Engineer: The target is the DNA replication/recombination mediator RecO N-terminal domain-containing protein from unclassified Candidatus Gracilibacteria.

Target sequence: MSVFKDKAIVLKVDKIAEKDLLYTIFSYDYGKLKVSKKFSKKEKNIDLGYIINFEIITKENVSIHKIKNVKIKSEFNLENKRTFSEINIFLEILSLIYKESVAGIQNKEIFHLVEEINKKENIDKTKLILAKLKAKAIFGILNTENSDLIISKILKFVFHNKITDIFKLKGITSELEEILEKL

Starting minibinder: MSEREELLRELEEIFKKDLYLRALIGAFLRSGGKIPRREFFRSARRVVREHYPDEEERLMEIAERVYRAFA

Predicted complex (target, then binder):
Amino acid sequence: MSVFKDKAIVLKVDKIAEKDLLYTIFSYDYGKLKVSKKFSKKEKNIDLGYIINFEIITKENVSIHKIKNVKIKSEFNLENKRTFSEINIFLEILSLIYKESVAGIQNKEIFHLVEEINKKENIDKTKLILAKLKAKAIFGILNTENSDLIISKILKFVFHNKITDIFKLKGITSELEEILEKL
Amino acid sequence: MSEREELLRELEEIFKKDLYLRALIGAFLRSGGKIPRREFFRSARRVVREHYPDEEERLMEIAERVYRAFA
Repeated sequence: MSVFKDKAIVLKVDKIAEKDLLYTIFSYDYGKLKVSKKFSKKEKNIDLGYIINFEIITKENVSIHKIKNVKIKSEFNLENKRTFSEINIFLEILSLIYKESVAGIQNKEIFHLVEEINKKENIDKTKLILAKLKAKAIFGILNTENSDLIISKILKFVFHNKITDIFKLKGITSELEEILEKL
Repeated sequence: MSEREELLRELEEIFKKDLYLRALIGAFLRSGGKIPRREFFRSARRVVREHYPDEEERLMEIAERVYRAFA
């Protein structure tokens, strides 16, 4: 039995018993895992897309590890000032990470992507669409070829650049945004 | 108790575990119900199928009731 410090993105929360919660997390060190924690009315609730710091208790021949000393490092605010579209696209990014991550395989670029989303004070629909496209690029499922030359240039920029530079991209019209959202 | 109040009580029970759908419904309600029907249901169906497939019929019925009550 070993105890390690780690950080993770919260991808899904399930209640598996009266006071037991099951989290699917994307661990910085260990990739996608399922971990359990006791529900406590006295602690701040952990929500989707939070980045948490915690201690993980590992034990041989156990598929679900326990966590303790959980602290919230950052969060995407799902309330106040967020439009339906912004929330939906953020949830699409979490769903993509949930679906495309291989259990036990770390992905520090994906972790950094979510960190930058949570940090960005003026995040908006366009930036979230571009972040989703960057997530697809990191997972190797972004097709940068497109019959529209402008769209193809945007996709290639997303593929080749880090998220902080992608967030500086200007000139995306509503028409381009609508096309990019569907990709 | 009004239809809306009864529905909000039902939602409280669902939202103890169904955080994806809770986030979408919460955003819809905060908008004052001003999300186009097609956009709302495309998003709701996606999260339900991806994360709660065994409850799809029940959750989509609830989403329909929410839309009708608050749109």

Analyst: Every structure and binding outcome here is computed rather than measured.

Engineer: The first step is A27L with R30E, in the binder's helix 2. A27 rests on target F84, while R30 hydrogen-bonds to the backbone of target L78 and lies against E79. Can I order this without worrying about losing binding?

Analyst: No, predicted binding drops sharply, and the variant has no reliable placement on the target. Leucine may crowd target F84, or glutamate may be repelled by E79, but the effects can't be separated.

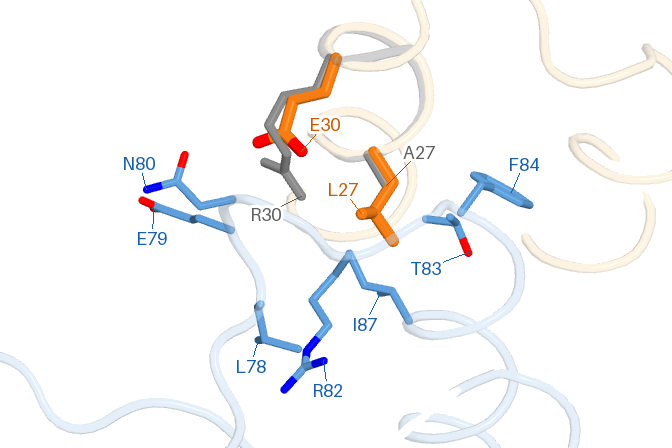
A27L and R30E laid onto the starting pose near target L78, E79 and F84, with old side chains gray, new ones orange and target residues blue. These views use one predicted model apiece and draw its polar contacts as dashes; the text goes by what most predictions agree on, which may be fewer bonds.

Engineer: In binder helix 3, E39 touches target F84 and hydrogen-bonds to S85, and E50 hydrogen-bonds to target S95. Say what E39D with E50K does to the interaction.

Analyst: It loosens the modelled interaction greatly, leaving no trustworthy contacts to read. Aspartate may be too short to reach target S85, and lysine cannot accept a hydrogen bond as glutamate can.

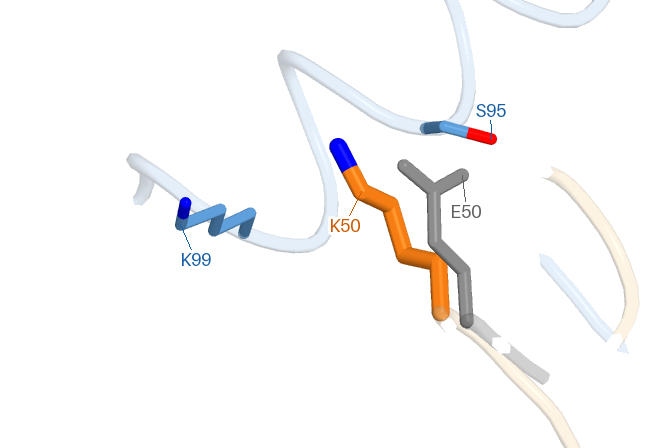
E50K beside target S95 and K99.

Engineer: Binder L19 sits against target V13 and L48, and binder S43 touches F84 and hydrogen-bonds to N88. Assuming the L19M and S43Q variant were built, would it beat the parent, our best design so far?

Analyst: Probably not; it is predicted to fall far short. Both new residues keep the old partners, and binder A23 and A27 gain contact with target L91 and I87 respectively, but binder E39 loses its hydrogen bond to S85. The longer glutamine may disturb the fit around F84, though the contacts hardly explain so large a drop.

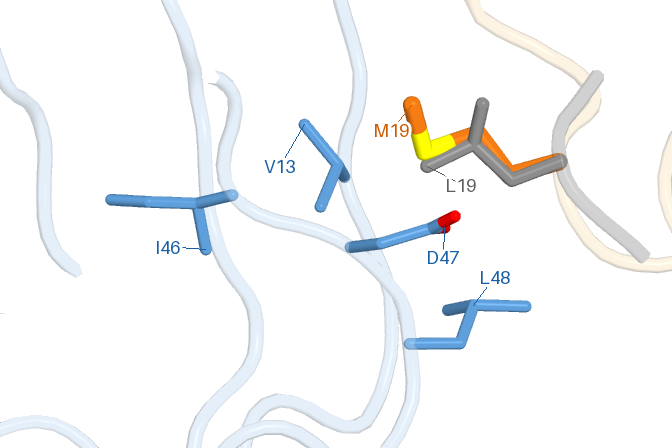
L19M beside target V13 and L48.

Engineer: In helix 2, binder L24 nestles among target F84, N88 and L91, and binder F28 also meets F84. Is L24Q with F28M safe to order?

Analyst: No, binding is expected to fall steeply, and no dependable complex emerges. Glutamine would put a polar amide in a largely greasy spot, and methionine gives up an aromatic ring beside F84. Either could be costly.

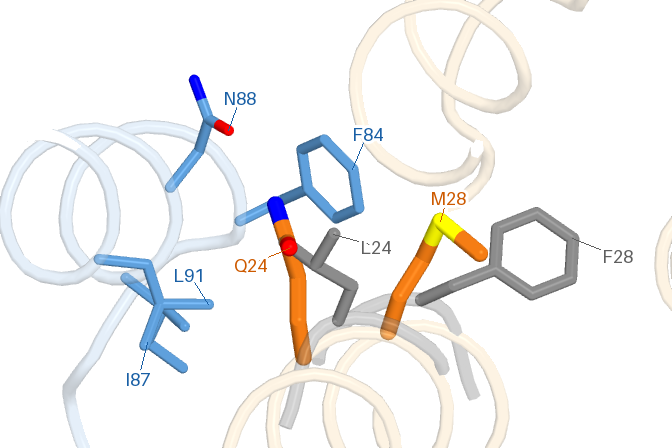
L24Q and F28M overlaid on the parent's pose near target F84, N88 and L91.

Engineer: Binder E50 and H51 both hydrogen-bond to target S95. H51 also leans on S95 and Y98 and makes a backbone hydrogen bond to target K12. What does E50T with H51I do?

Analyst: It weakens the predicted interaction severely, and the binder's position becomes uncertain. The side-chain bonds to S95 are plausibly lost, and both new residues are beta-branched, which tends to suit a helix poorly.

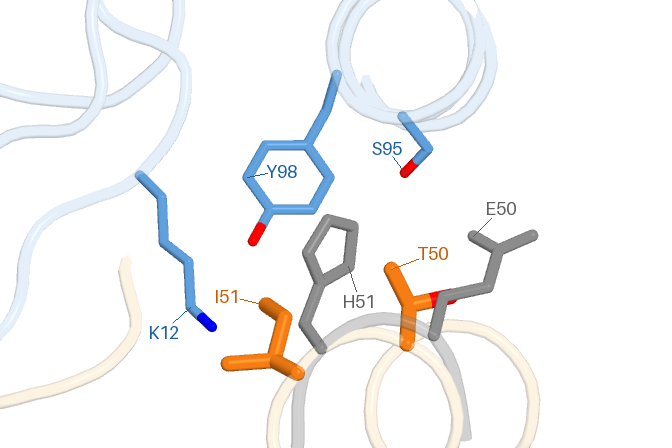
E50T and H51I placed on the parent's pose near target K12, S95 and Y98.

Engineer: Binder A27 and F40 touch target F84 from helices 2 and 3. Would a variant with A27M and F40Q beat the parent?

Analyst: Probably not; it is computed to be far weaker, with no convincing binding arrangement. Methionine may need more room than alanine leaves, while glutamine would remove part of the hydrophobic wall around F84.

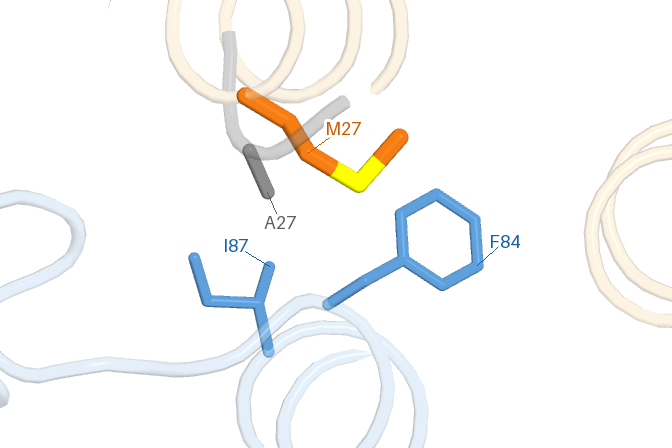
A27M laid onto the parent's pose beside target F84 and I87.

Engineer: I35, in a binder loop, also contacts target F84, and binder E50 has its bond to S95. Can I order I35L with E50D and keep binding?

Analyst: No, predicted binding drops a long way, and the new contacts can't be trusted. Both substitutions look conservative, but moving a branch could spoil the fit to F84, and shortening the acid could put S95 out of reach.

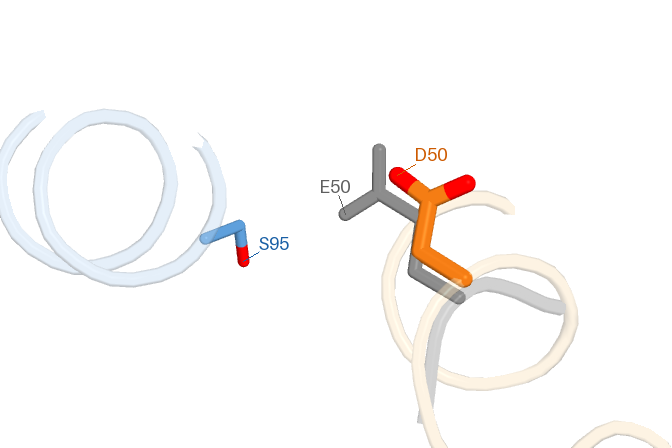
E50D overlaid on the parent's pose beside target S95.

Engineer: Binder K17, in helix 1, only grazes target V13 and K15. Binder A23, in helix 2, just brushes target L78, I87 and L91. Say what K17T with A23Y does to the interaction.

Analyst: It tightens the predicted interaction, and this variant becomes the parent. T17 settles against target D14 and K15. Y23 hydrogen-bonds to target D47 and lies against D47, L48, L78 and E79. Tyrosine seems to fill space that alanine leaves empty, with a ring for the leucines and a hydroxyl for the acid. Removing a positive charge near target K15 may help too, so neither substitution gets sole credit.

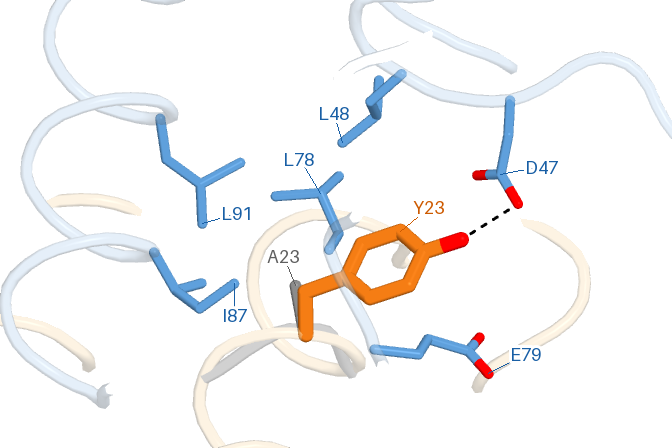
A23Y among target D47, L48, L78 and E79.

Engineer: Next, Y23P replaces that tyrosine at target D47 and its neighbours, and Y52D changes a binder loop residue that skims target K12. If built, would this beat the new parent?

Analyst: Probably not; it is predicted to fall short. P23 touches target L78 and L91 but has no bond to D47, and D52 makes no lasting contact. Binder T17 loses target K15, although binder R22 gains a salt bridge to D47. Proline probably fills the space less well and may strain helix 2.

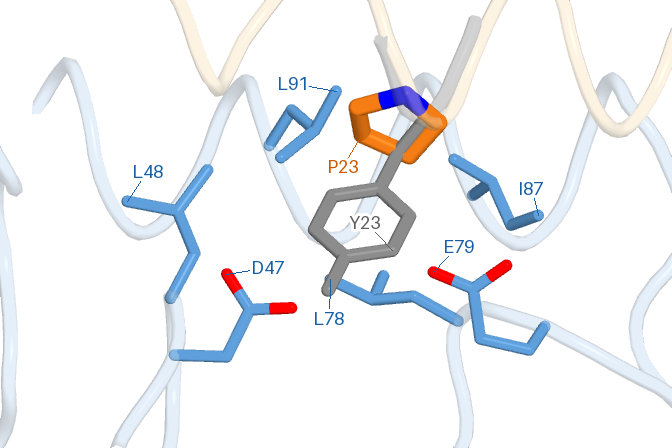
Y23P near target D47, L48, L78 and L91.

Engineer: Binder A27 and E39 both touch target F84, with E39 also bonded to S85. Can I order A27K with E39M without risking binding?

Analyst: No, a large loss is expected. K27 hydrogen-bonds to the backbone of target R82 and contacts T83, F84 and I87, while M39 keeps F84 but not the S85 bond. Binder L19 and R22 pick up target D47, yet binder F28 loses F84. The added contacts apparently can't make up for a disturbed fit around F84 and S85.

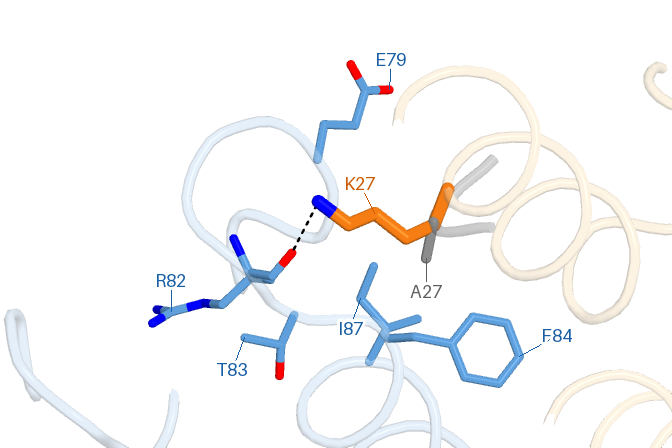
A27K beside target R82, T83, F84 and I87.

Engineer: Binder L24 touches target F84, N88 and L91, and binder E39 engages F84 and S85. How does L24M with E39W affect the interaction?

Analyst: It loosens the modelled interaction a great deal. M24 retains only F84, W39 scarcely reaches F84 and has no bond to S85, and binder E50 loses its bond to target S95. Leucine's branched shape and glutamate's polar tip may each supply something that the replacements lack.

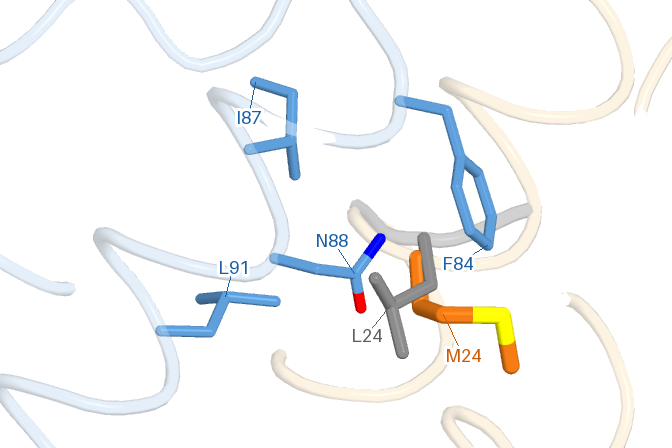
L24M near target F84, N88 and L91.

Engineer: Binder Y20, in helix 2, hydrogen-bonds to the backbone of target L11 and sits among L48, L91 and L94. Would Y20L, paired with E39W at the F84 and S85 contact, outdo the parent?

Analyst: Probably not; its predicted binding is far poorer, and it finds no reliable position. Leucine lacks tyrosine's reach and hydroxyl, so it probably can't bond to L11. E39W may share the blame.

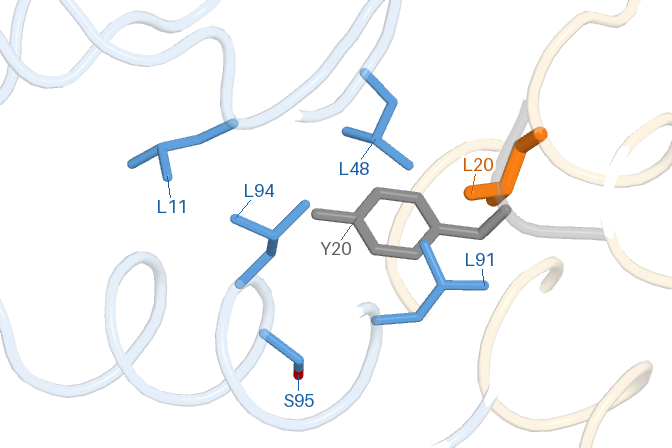
Y20L among target L11, L48, L91 and L94.

Engineer: Binder L19 covers target V13 and L48, and binder I35 meets F84. Can I safely order L19K with I35M?

Analyst: No, computed binding falls heavily. Both new residues keep those partners, and binder R46 gains a salt bridge to target E92, but binder E39 comes off F84. The contacts explain little here. As with L19M, a flexible chain may cover the hydrophobic patch less well than leucine, and lysine adds a charge.

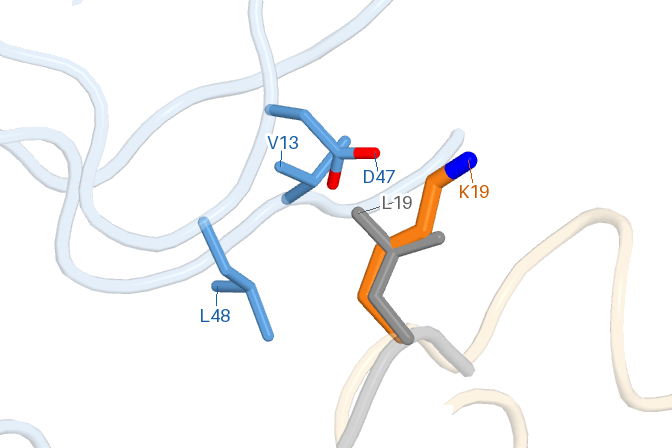
L19K beside target V13, D47 and L48.

Engineer: Binder Y20 bonds to the target's L11 backbone and binder Y23 to D47, and both lie against target leucines. Say what Y20M with Y23M does.

Analyst: It greatly weakens the predicted interaction. M20 touches target L48 and L91, and M23 touches L48, I87 and L91, but the tyrosines' hydrogen bonds vanish. Binder R30 also loses its bond to the backbone of E79, its partner in this parent. Binder R22 and R46 gain salt bridges to target D47 and E92 respectively. Greasy contact alone seems a poor replacement for rings that also hydrogen-bond.

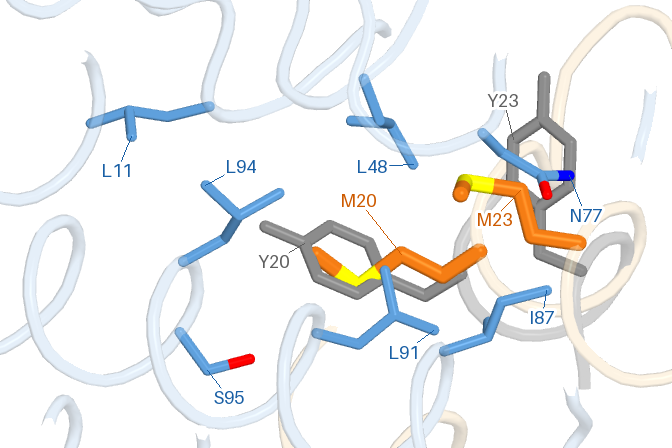
Y20M and Y23M near target L11, L48, I87 and L91.

Engineer: Binder A27 rests on target F84, and binder R30 holds target E79 through packing and that backbone bond. Assuming A27W with R30H were built, would it beat the parent?

Analyst: Probably not; it is expected to trail far behind, with no credible bound structure. Tryptophan may be too bulky and histidine too short. Every larger residue tried at binder position 27 comes with a loss, which suggests limited room, though each has a second substitution alongside it.

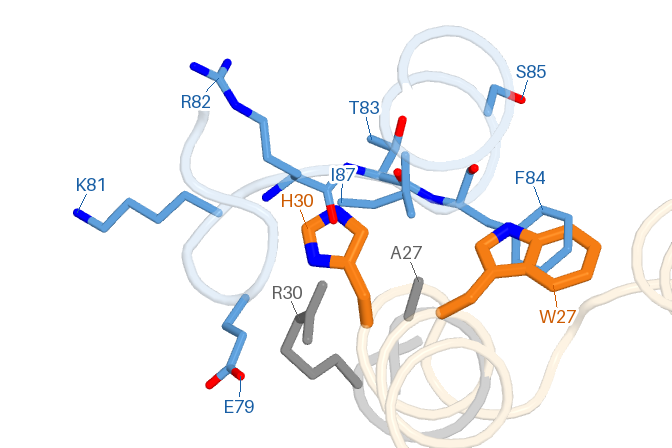
A27W and R30H laid onto the parent's pose near target E79, R82 and F84.

Engineer: Binder A44 in helix 3 and R58 in helix 4 have no consistent contact with the target. Can I order A44L with R58F without worrying about losing binding?

Analyst: Yes, binding is predicted to improve, and both substitutions carry forward. L44 now reaches target F84, plausibly extending the hydrophobic pocket around that ring. F58 still makes no steady contact, though an effect through the binder's own fold can't be excluded.

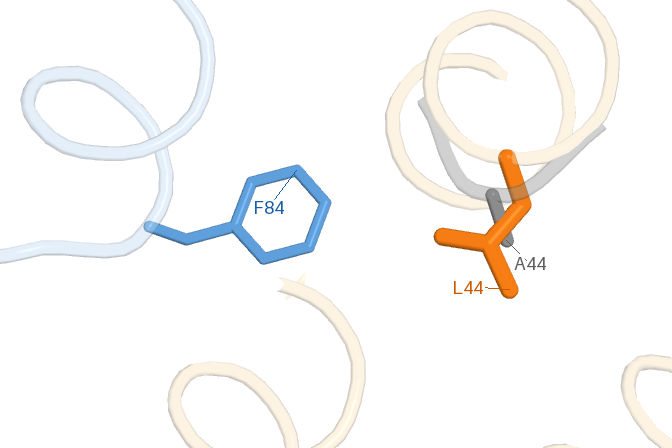
A44L beside target F84.

Engineer: Which design is best overall?

Analyst: The one carrying K17T, A23Y, A44L and R58F. Its interface is confidently modelled, and it is predicted to bind far better than the start.

Final sequence: MSEREELLRELEEIFKTDLYLRYLIGAFLRSGGKIPRREFFRSLRRVVREHYPDEEEFLMEIAERVYRAFA

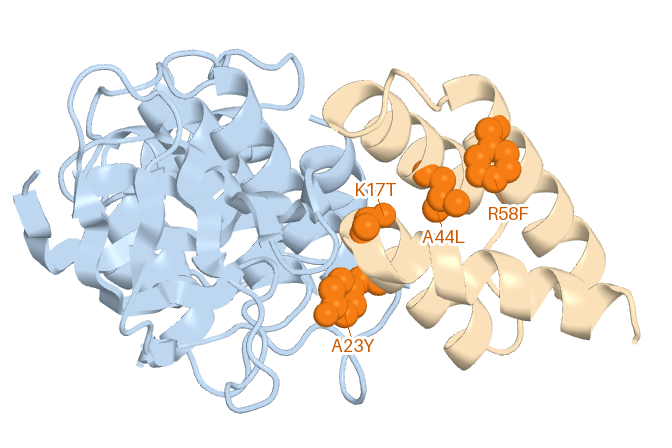
The whole final complex, with the target pale blue, the binder pale orange and the side chains that differ from the start as orange spheres.

Engineer: What does this target want from a binder?

Analyst: The predictions favor a snug, mostly hydrophobic pocket around target F84, built from binder L24, A27, F28, I35, F40 and L44, with position 27 kept small. At its rim, they favor binder E39 and S43 hydrogen-bonding to target S85 and N88 respectively.

On the neighbouring leucine-rich surface, they favor tyrosines at binder positions 20 and 23, which combine packing with hydrogen bonds to the target's L11 backbone and D47. Binder L19 covers target V13 and L48, and the uncharged T17 sits by target K15. Polar side chains with enough reach complete the interface: binder R30 to the target backbone at E79 and R82, binder R46 to N88 and S95, and binder E50 and H51 to S95.

They disfavor putting polar groups into the hydrophobic contacts, shortening the hydrogen-bonding side chains, and reshaping residues that already fit, even conservatively. The predicted gains come where the old side chains make little or no contact with the target. Since every step pairs substitutions, the preference at any single position remains an inference.